Side-chain replacements in a minibinder against a Serendipita GSKIP domain-containing protein

The target is a GSKIP domain-containing protein from Serendipita, possibly a single domain of it.

Target sequence: MAAASTENFYKAELNRTMRENAFGLKSWTMIPASSTADELHSAVVRVELLEGMTVYIRLTYVGYEIIADPSTQESQSPQMEISESLDELLRALSPAFNQAYTEKLMTRLNRVLVH

Starting binder sequence: SRRLRERIKEQVKTEILDMFLEQEERRQFRAADRASLGLPPRPPRLTAEEVERIIDETVDEALDRADSRDPAELRAAALQAAPAILARLDERAR

Predicted structure:
């Protein structure tokens, strides 16, 4: 096992950040990188938003970006912007996620503000 | 009172900076991976000073708008500033 590691830093990081942001999502599932680009230097997740839409998000050393469904073999990605954090991407993409995120912040603030 | 306003602003800043520190830890983690690949680190998109300034300004505006001496009303106004704080932080980070 010491000669080759199958553990992917990006898989672990994406899995952790998805768990932390699950409060505002309907569901999510990690996508195996069995047949595509750099399996050790990226990770992909399929996300079902509260709005009912499904999106695919890829994490690389550059950040988080929305991609086309990897199963379609589509090589061109109409990517517009890469986000440095998952919560920024989800808040921009999903009004319901943004609302849930804001409510979580307000709950934290309400607990610390004194009368 | 002035003391209450400053305390409210400090409490809001403490919580939001804690969230900012959590995000910075993730950025530092990726920075180490970038270094292992021979890539330059990415600079922070917001400084703590910028975050504090946005919070101070936004909370002050909310407290001024409330125009109240009641601590409960001031606390509620500061709480209701959270969406504007997030929106302004997002705009500045762009």
């Amino acid at each position: 096992m010491a000669a080759a590691s199958t553990e992917n830093f990006y898989k672990a990081e994406l899995n952790r950040t998805m768990r932390e942001n699950a409060f505002g999502l309907k569901s999510w599932t990690m996508i195996p990188a069995s047949s595509t680009a750099d399996e050790l230097h990226s990770a992909v997740v399929r996300v079902e938003l509260l709005e009912g839409m499904t999106v695919y998000i890829r994490l690389t050393y550059v950040g988080y970006e929305i991609i086309a469904d990897p199963s379609t073999q589509e090589s061109q990605s109409p990517q517009m912007e890469i986000s440095e954090s998952l919560d920024e991407l989800l808040r921009a993409l999903s009004p319901a996620f943004n609302q849930a995120y804001t409510e979580k912040l307000m709950t934290r603030l309400n607990r610390v503000l004194v009368h | 009172s002035r003391r209450l306003r400053e305390r409210i602003k400090e409490q809001v800043k403490t919580e939001i900076l804690d969230m900012f520190l959590e995000q910075e830890e993730r950025r530092q983690f990726r920075a180490a991976d970038r270094a292992s690949l021979g890539l330059p680190p990415r600079p922070p998109r917001l400084t703590a000073e910028e975050v504090e300034r946005i919070i101070d300004e936004t909370v002050d505006e909310a407290l001024d708008r409330a125009d109240s001496r009641d601590p409960a009303e001031l606390r509620a106004a500061a709480l209701q500033a959270a969406p504007a704080i997030l929106a302004r932080l997002d705009e500045r980070a762009r």

All structures and effects described here were computed by a prediction model, not measured, and real binding may differ.

The first variant made Q23Y/L79F in the starting binder, which served as the baseline. Q23 had hydrogen-bonded to target D87, and L79 had packed against target M106, L109 and N110. The variant ranked worse and was dropped. Y23 lay against S85 and D87 without the hydrogen bond, while F79 kept the leucine's partners. The lost bond or the bulkier ring could have been responsible.

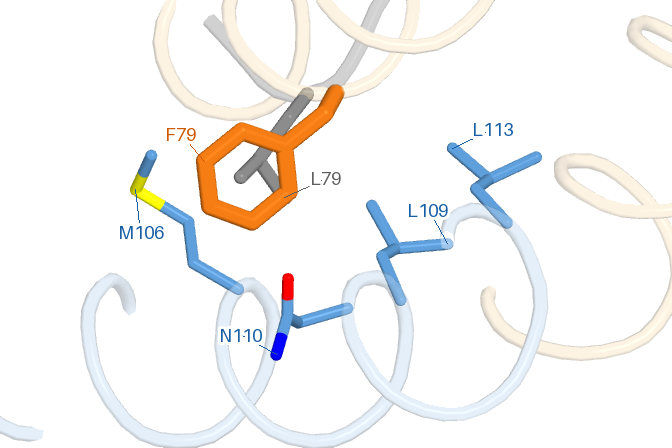
L79F beside target M106, L109, N110 and L113, with the old side chain in gray, the new one in orange and target residues in blue. Only one of the repeated predictions is pictured each time, with dashes for its possible hydrogen bonds; some don't hold up in repeat predictions, and the text doesn't count them.

F29M/R30I changed two neighbors in the binder's first helix. Both had touched target F9, and R30 had also hydrogen-bonded to the backbone of target E84. Predicted affinity stayed about the same, so the baseline was kept. Both new side chains still met F9, and binder Q23 gained a hydrogen bond to target Y101, perhaps offsetting the one lost at E84.

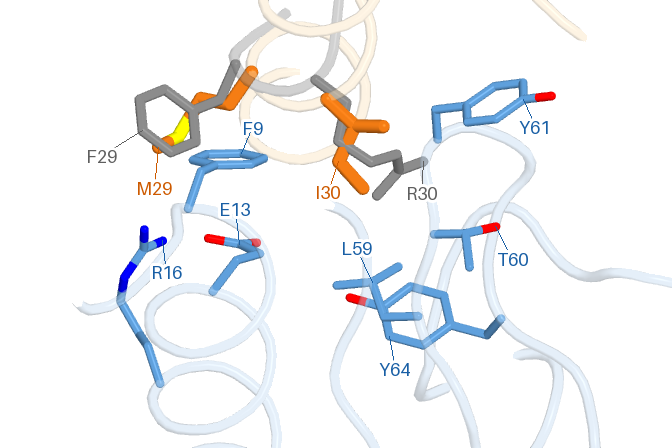
F29M and R30I near target F9, E13, L59 and Y61.

In Q11W/P83L, the outgoing glutamine had packed on target V112 and L113 and hydrogen-bonded to the V112 backbone, while the proline had rested on target T102. This variant was predicted to bind more weakly. W11 lay against target R108, L109 and V112, L83 only grazed the target, and the binder shifted, losing other contacts with L105 and L109. The larger side chains may have unseated it.

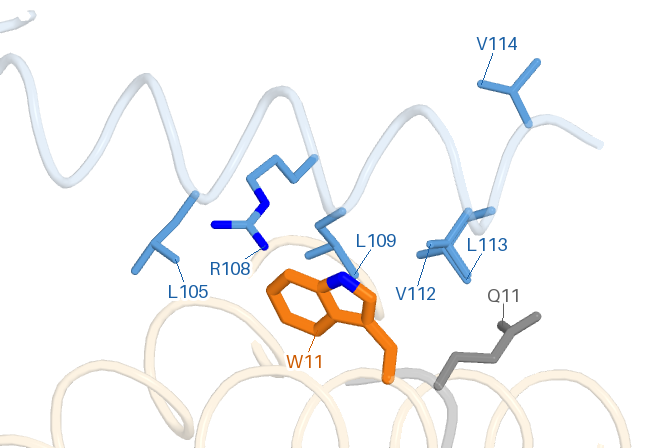
Q11W beside target R108, L109, V112 and L113.

R30Y/D33F replaced two charged binder residues with aromatic ones. R30 had contacted target F9 and the E84 backbone, and D33 had touched target F9 and hydrogen-bonded to Y10. The predicted effect was neutral, and neither replacement was retained. Y30 packed on target F9, L59 and Y61 and hydrogen-bonded to the backbone of T60, Y61 and G63, while F33 kept the packing but lost the bond to Y10. Gains and losses may have cancelled.

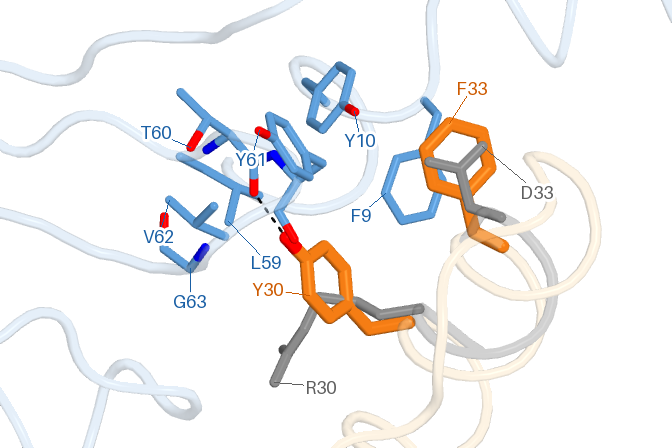
R30Y and D33F among target F9, Y10, L59, T60, Y61 and G63.

Q11K/E15V altered the binder where it faced the target's C-terminal helix. Q11 had contacted target V112 and L113, and E15 had formed a salt bridge with target R108 while lying against L109 and V112. The variant ranked better and became the baseline. K11 kept the packing without the backbone hydrogen bond, V15 packed on R108, L109 and V112, and binder R30 gained contact with target Y10 and Y61. Valine probably suited the largely nonpolar patch better than a carboxylate, which is costly to strip of water, though its effect was not separated from that of K11.

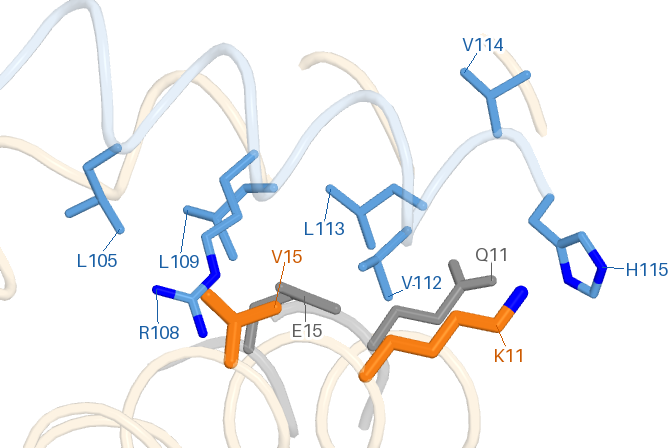
Q11K and E15V along target R108, L109, V112 and L113.

Next came F29Y/L86F. In the new baseline, F29 had touched target F9 and E13, and L86 had packed on target Y101 and L105. The pair was expected to reduce affinity sharply. Y29 kept only F9, F86 kept only L105, and binder R30 lost its contacts with target Y10, Y61 and G63. Although both replacements look conservative, the added bulk may have disturbed the fit across the interface.

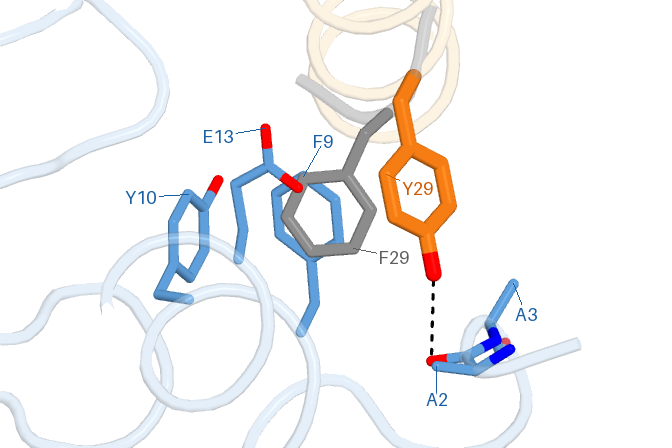
F29Y near target F9, Y10 and E13.

V12Y/V15Y/R30L/R42L exchanged two valines and two arginines. Both valines had packed on target L109, with V15 also touching R108 and V112. Both arginines had formed salt bridges with target E84 and hydrogen bonds to the target backbone. The predicted effect was negative. The tyrosines found contacts, including a hydrogen bond from Y15 to R108, but L30 touched only target L59 and L42 only E84. Depriving that glutamate of these positive partners was a plausible cost.

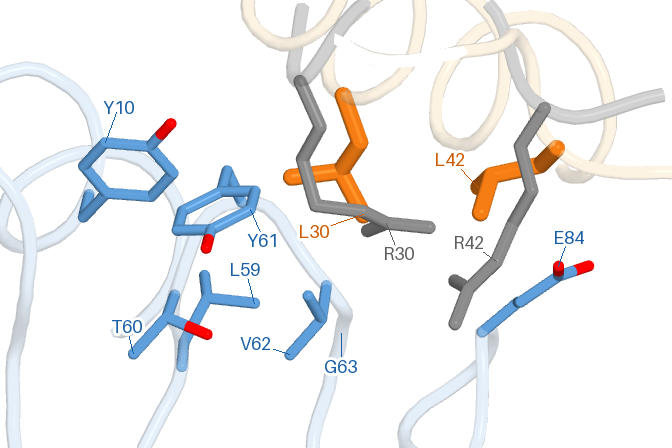
R30L and R42L around target L59, Y61, V62 and E84.

Before the replacements D33E/L79P/P83E/D90V, binder D33 had hydrogen-bonded to target Y10, L79 and P83 had both packed on target M106, and D90 had paired with target R91. The variant ranked far worse. Its binding pose was too uncertain for contacts to be assigned. Proline at 79 might have distorted the binder's third helix, and glutamate at 83 would bring charge to a packing site, but both explanations are speculative.

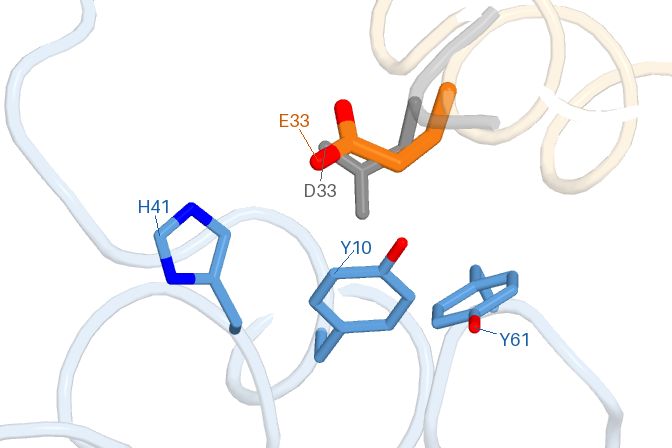
D33E with target Y10, H41 and Y61.

M19L/L86Q changed two binder residues that had both packed on target Y101 and L105. The ranking hardly moved, and the baseline stood. L19 made only glancing contact, while Q86 lay against target R91 and Y101, and binder A82 regained contact with L105. Position 86 apparently tolerated a polar side chain close to leucine in size.

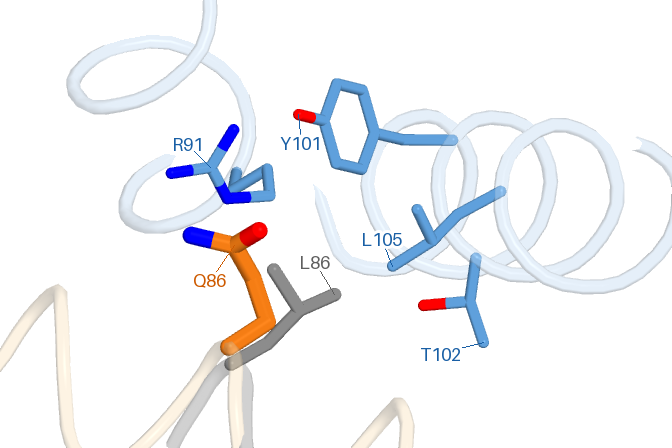
L86Q beside target R91, Y101, T102 and L105.

V15F/L37M/L79M/Q80F introduced phenylalanines and methionines. V15 had packed on target R108, L109 and V112, L37 on Y61, and L79 on M106, L109 and N110, while Q80 had brushed M106. No real change in affinity was predicted, and the variant was set aside. F15 exchanged V112 for target L105, M37 added target H41, M79 lost L109, and F80 settled on M106. The added nonpolar surface seemed to redistribute the packing without improving it.

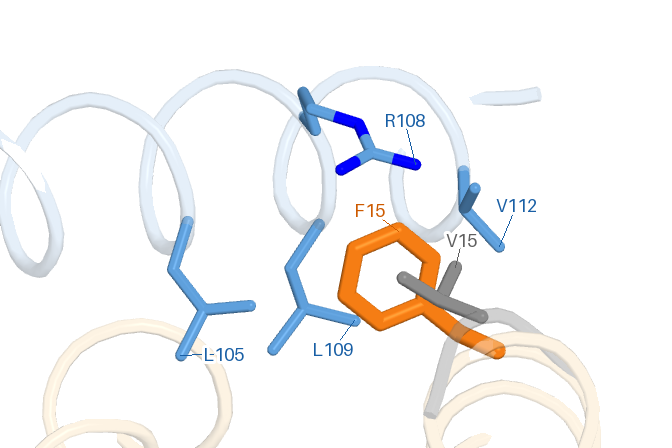
V15F beside target L105, R108, L109 and V112.

In M19Q/E22V/F29G/L79V, binder M19 had packed on target Y101 and L105, F29 on F9 and E13, and L79 on M106, L109 and N110. E22 had lacked a consistent partner. This combination was expected to enhance affinity, and all four replacements entered the baseline. Q19 hydrogen-bonded to target R108, V22 stayed clear of the target, G29 scarcely reached F9, and V79 kept the leucine's partners. Binder I8, R26 and A82 gained contacts with target L113, T17 and L105, respectively. Smaller side chains may have let the helices settle more closely, but no single replacement can be credited.

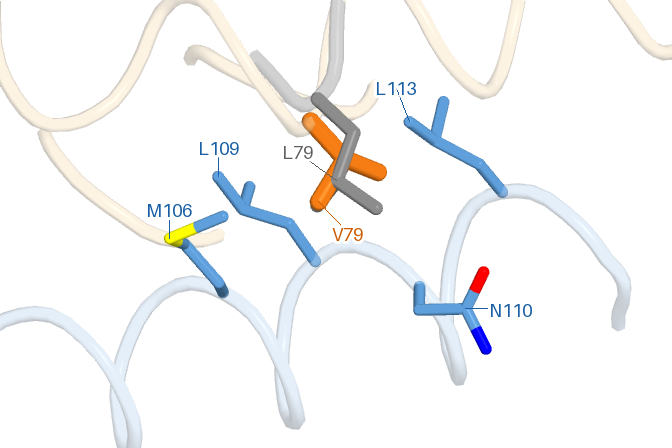
L79V beside target M106, L109, N110 and L113.

R30L/R34V/R45A/P83D was built on that baseline. R30 had packed on target F9, Y10, Y61 and G63 and bound E84 through both its side chain and its backbone. R34 had touched target Y61, R45 had paired with E88, and P83 had rested on T102 and M106. Much weaker binding was predicted. L30 touched just F9 and target L59, V34 kept Y61, A45 lost contact, and D83 only skimmed T102. Removing arginines and adding an aspartate probably matched the target's acidic patch poorly.

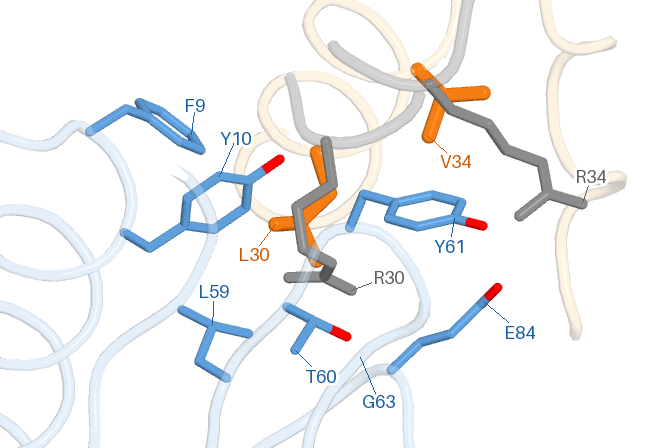
R30L and R34V near target F9, Y10, L59, Y61 and E84.

R30S/L86W shrank one binder side chain and enlarged another. R30 had linked the target's aromatic cluster to E84, and L86 had sat among target R91, Y101, T102 and L105. The variant ranked below the baseline. S30 made no lasting contact, and W86 kept only Y101 and L105. Serine was probably too short to reach, and tryptophan may have been too large to nestle in.

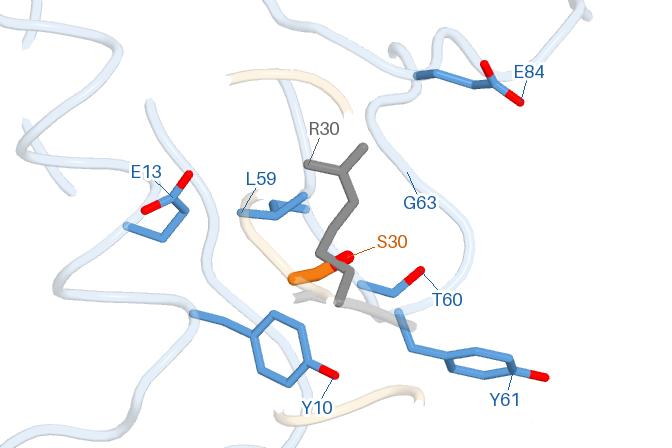
R30S near target Y10, Y61, G63 and E84.

R27Y/R34I/R42V/R75L replaced four binder arginines. R27 had touched target E84 and R34 target Y61. R42 had paired with E84 and hydrogen-bonded to the target V62 backbone, and R75 had packed on target L113 and bonded to its backbone. The predicted effect was negative. Y27 lost contact, I34 and V42 lay against Y61, and L75 stayed on L113. Nonpolar side chains could supply packing but not the arginines' polar bonds, which likely mattered.

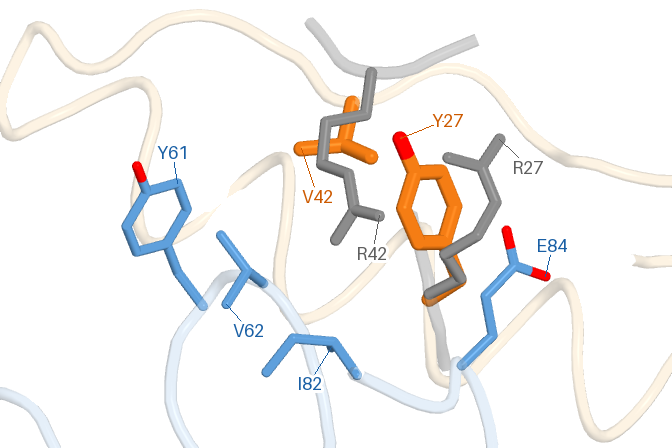
R27Y and R42V near target Y61, V62, I82 and E84.

In R26Y/R75L/P83L/L86W, the original R26 had lain on target E13 and T17 and paired with E20, despite the like charge of nearby target R16. R75 had held target L113, while P83 and L86 had packed around target T102. These replacements were expected to reduce affinity. Y26 hydrogen-bonded to R16 but lacked the salt bridge, L75 spread over target M106, L109, N110 and L113, L83 moved to Y101 and L105, and W86 made little contact. Binder V15 lost L109 and V112, suggesting that the new packing displaced the old.

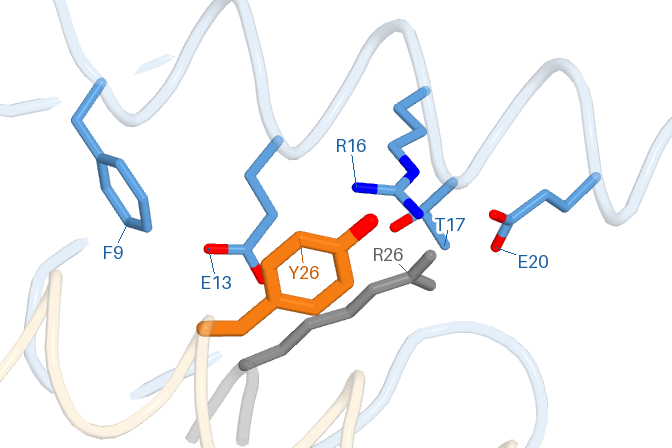
R26Y beside target E13, R16, T17 and E20.

R75I/A82E modified the binder's third helix, where R75 had hydrogen-bonded to the backbone of target L113 and A82 had packed on target L105. The variant was predicted to bind far more weakly. I75 packed on target M106, L109, N110 and L113, and E82 formed a salt bridge with target R91 in place of the L105 contact. Binder V15 and V79 lost target V112 and L109, respectively. A charge beside L105, the missing backbone bond, or both may have outweighed the new contacts.

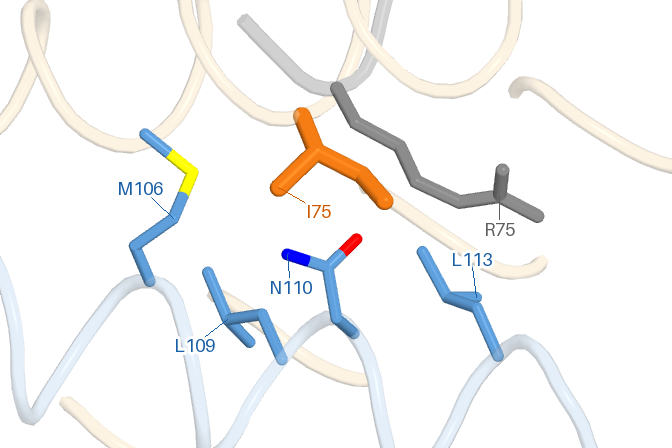
R75I beside target M106, L109, N110 and L113, with the old binder overlaid on the new pose.

R30K/L86F kept the charge at one binder position and the nonpolar character at the other. R30 had spanned target F9, Y10, Y61, G63 and E84, and L86 had touched target R91, Y101, T102 and L105. The predicted effect was strongly negative. K30 retained F9 and the bond to the E84 backbone but lost the salt bridge and the other packing, while F86 kept only Y101 and L105. Lysine lacks arginine's broad, flat tip, yet the ring was also suspect, since both variants containing L86F ranked far worse.

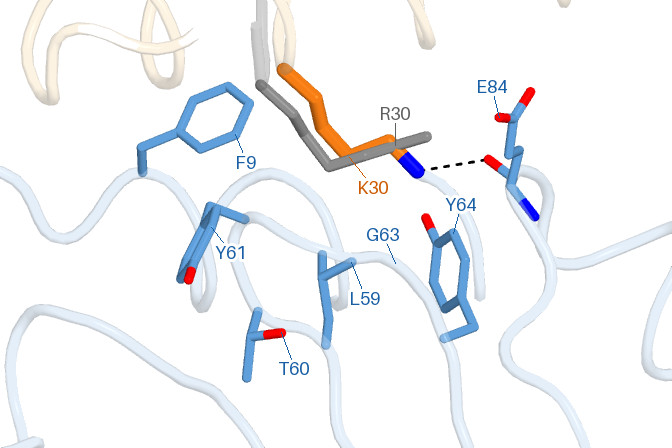
R30K among target F9, Y61, G63 and E84.

The best design overall carried Q11K/E15V/M19Q/E22V/F29G/L79V. It ranked better than the starting binder, and its interface was predicted with confidence.

Final binder sequence: SRRLRERIKEKVKTVILDQFLVQEERRQGRAADRASLGLPPRPPRLTAEEVERIIDETVDEALDRADSRDPAELRAAAVQAAPAILARLDERAR

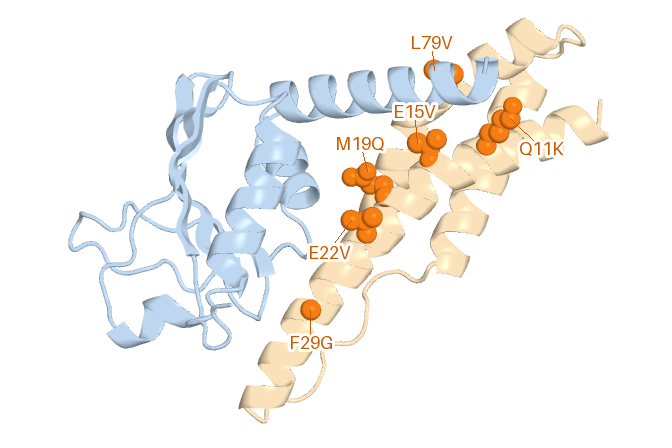
The final complex, with the target in pale blue, the binder in pale orange and side chains that differ from the start as orange spheres.

Along the target's C-terminal helix, from Y101 to L113, the predictions favor compact, mostly nonpolar packing from binder I8, V12, V15, I16, V79, A82, P83 and L86. Binder K11 lay on target V112 and L113, Q19 hydrogen-bonded to R108, and R75 bonded to the L113 backbone. Extra bulk brought no predicted gain here, although phenylalanine at 15, methionine at 79 and glutamine at 86 appeared tolerable. Every variant with an aromatic residue at 86, an acid at 82, or a replacement of R75 or P83 ranked worse, always in combination with other changes.

On the target's acidic side, the predictions favor keeping the binder's arginines: R26 for E20, R30 and R42 for E84, and R45 for E88. Binder D33 and D90 complemented target Y10 and R91, and R34 and L39 covered Y61, while position 29 did not appear to need a large side chain. Variants with isoleucine or tyrosine at 30 were neutral in the starting binder, but once R30 reached Y10 and Y61, every variant replacing it ranked worse. The predictions therefore argue against trading these polar bonds for more hydrophobic surface, or assuming that a chemically similar side chain will fit equally well.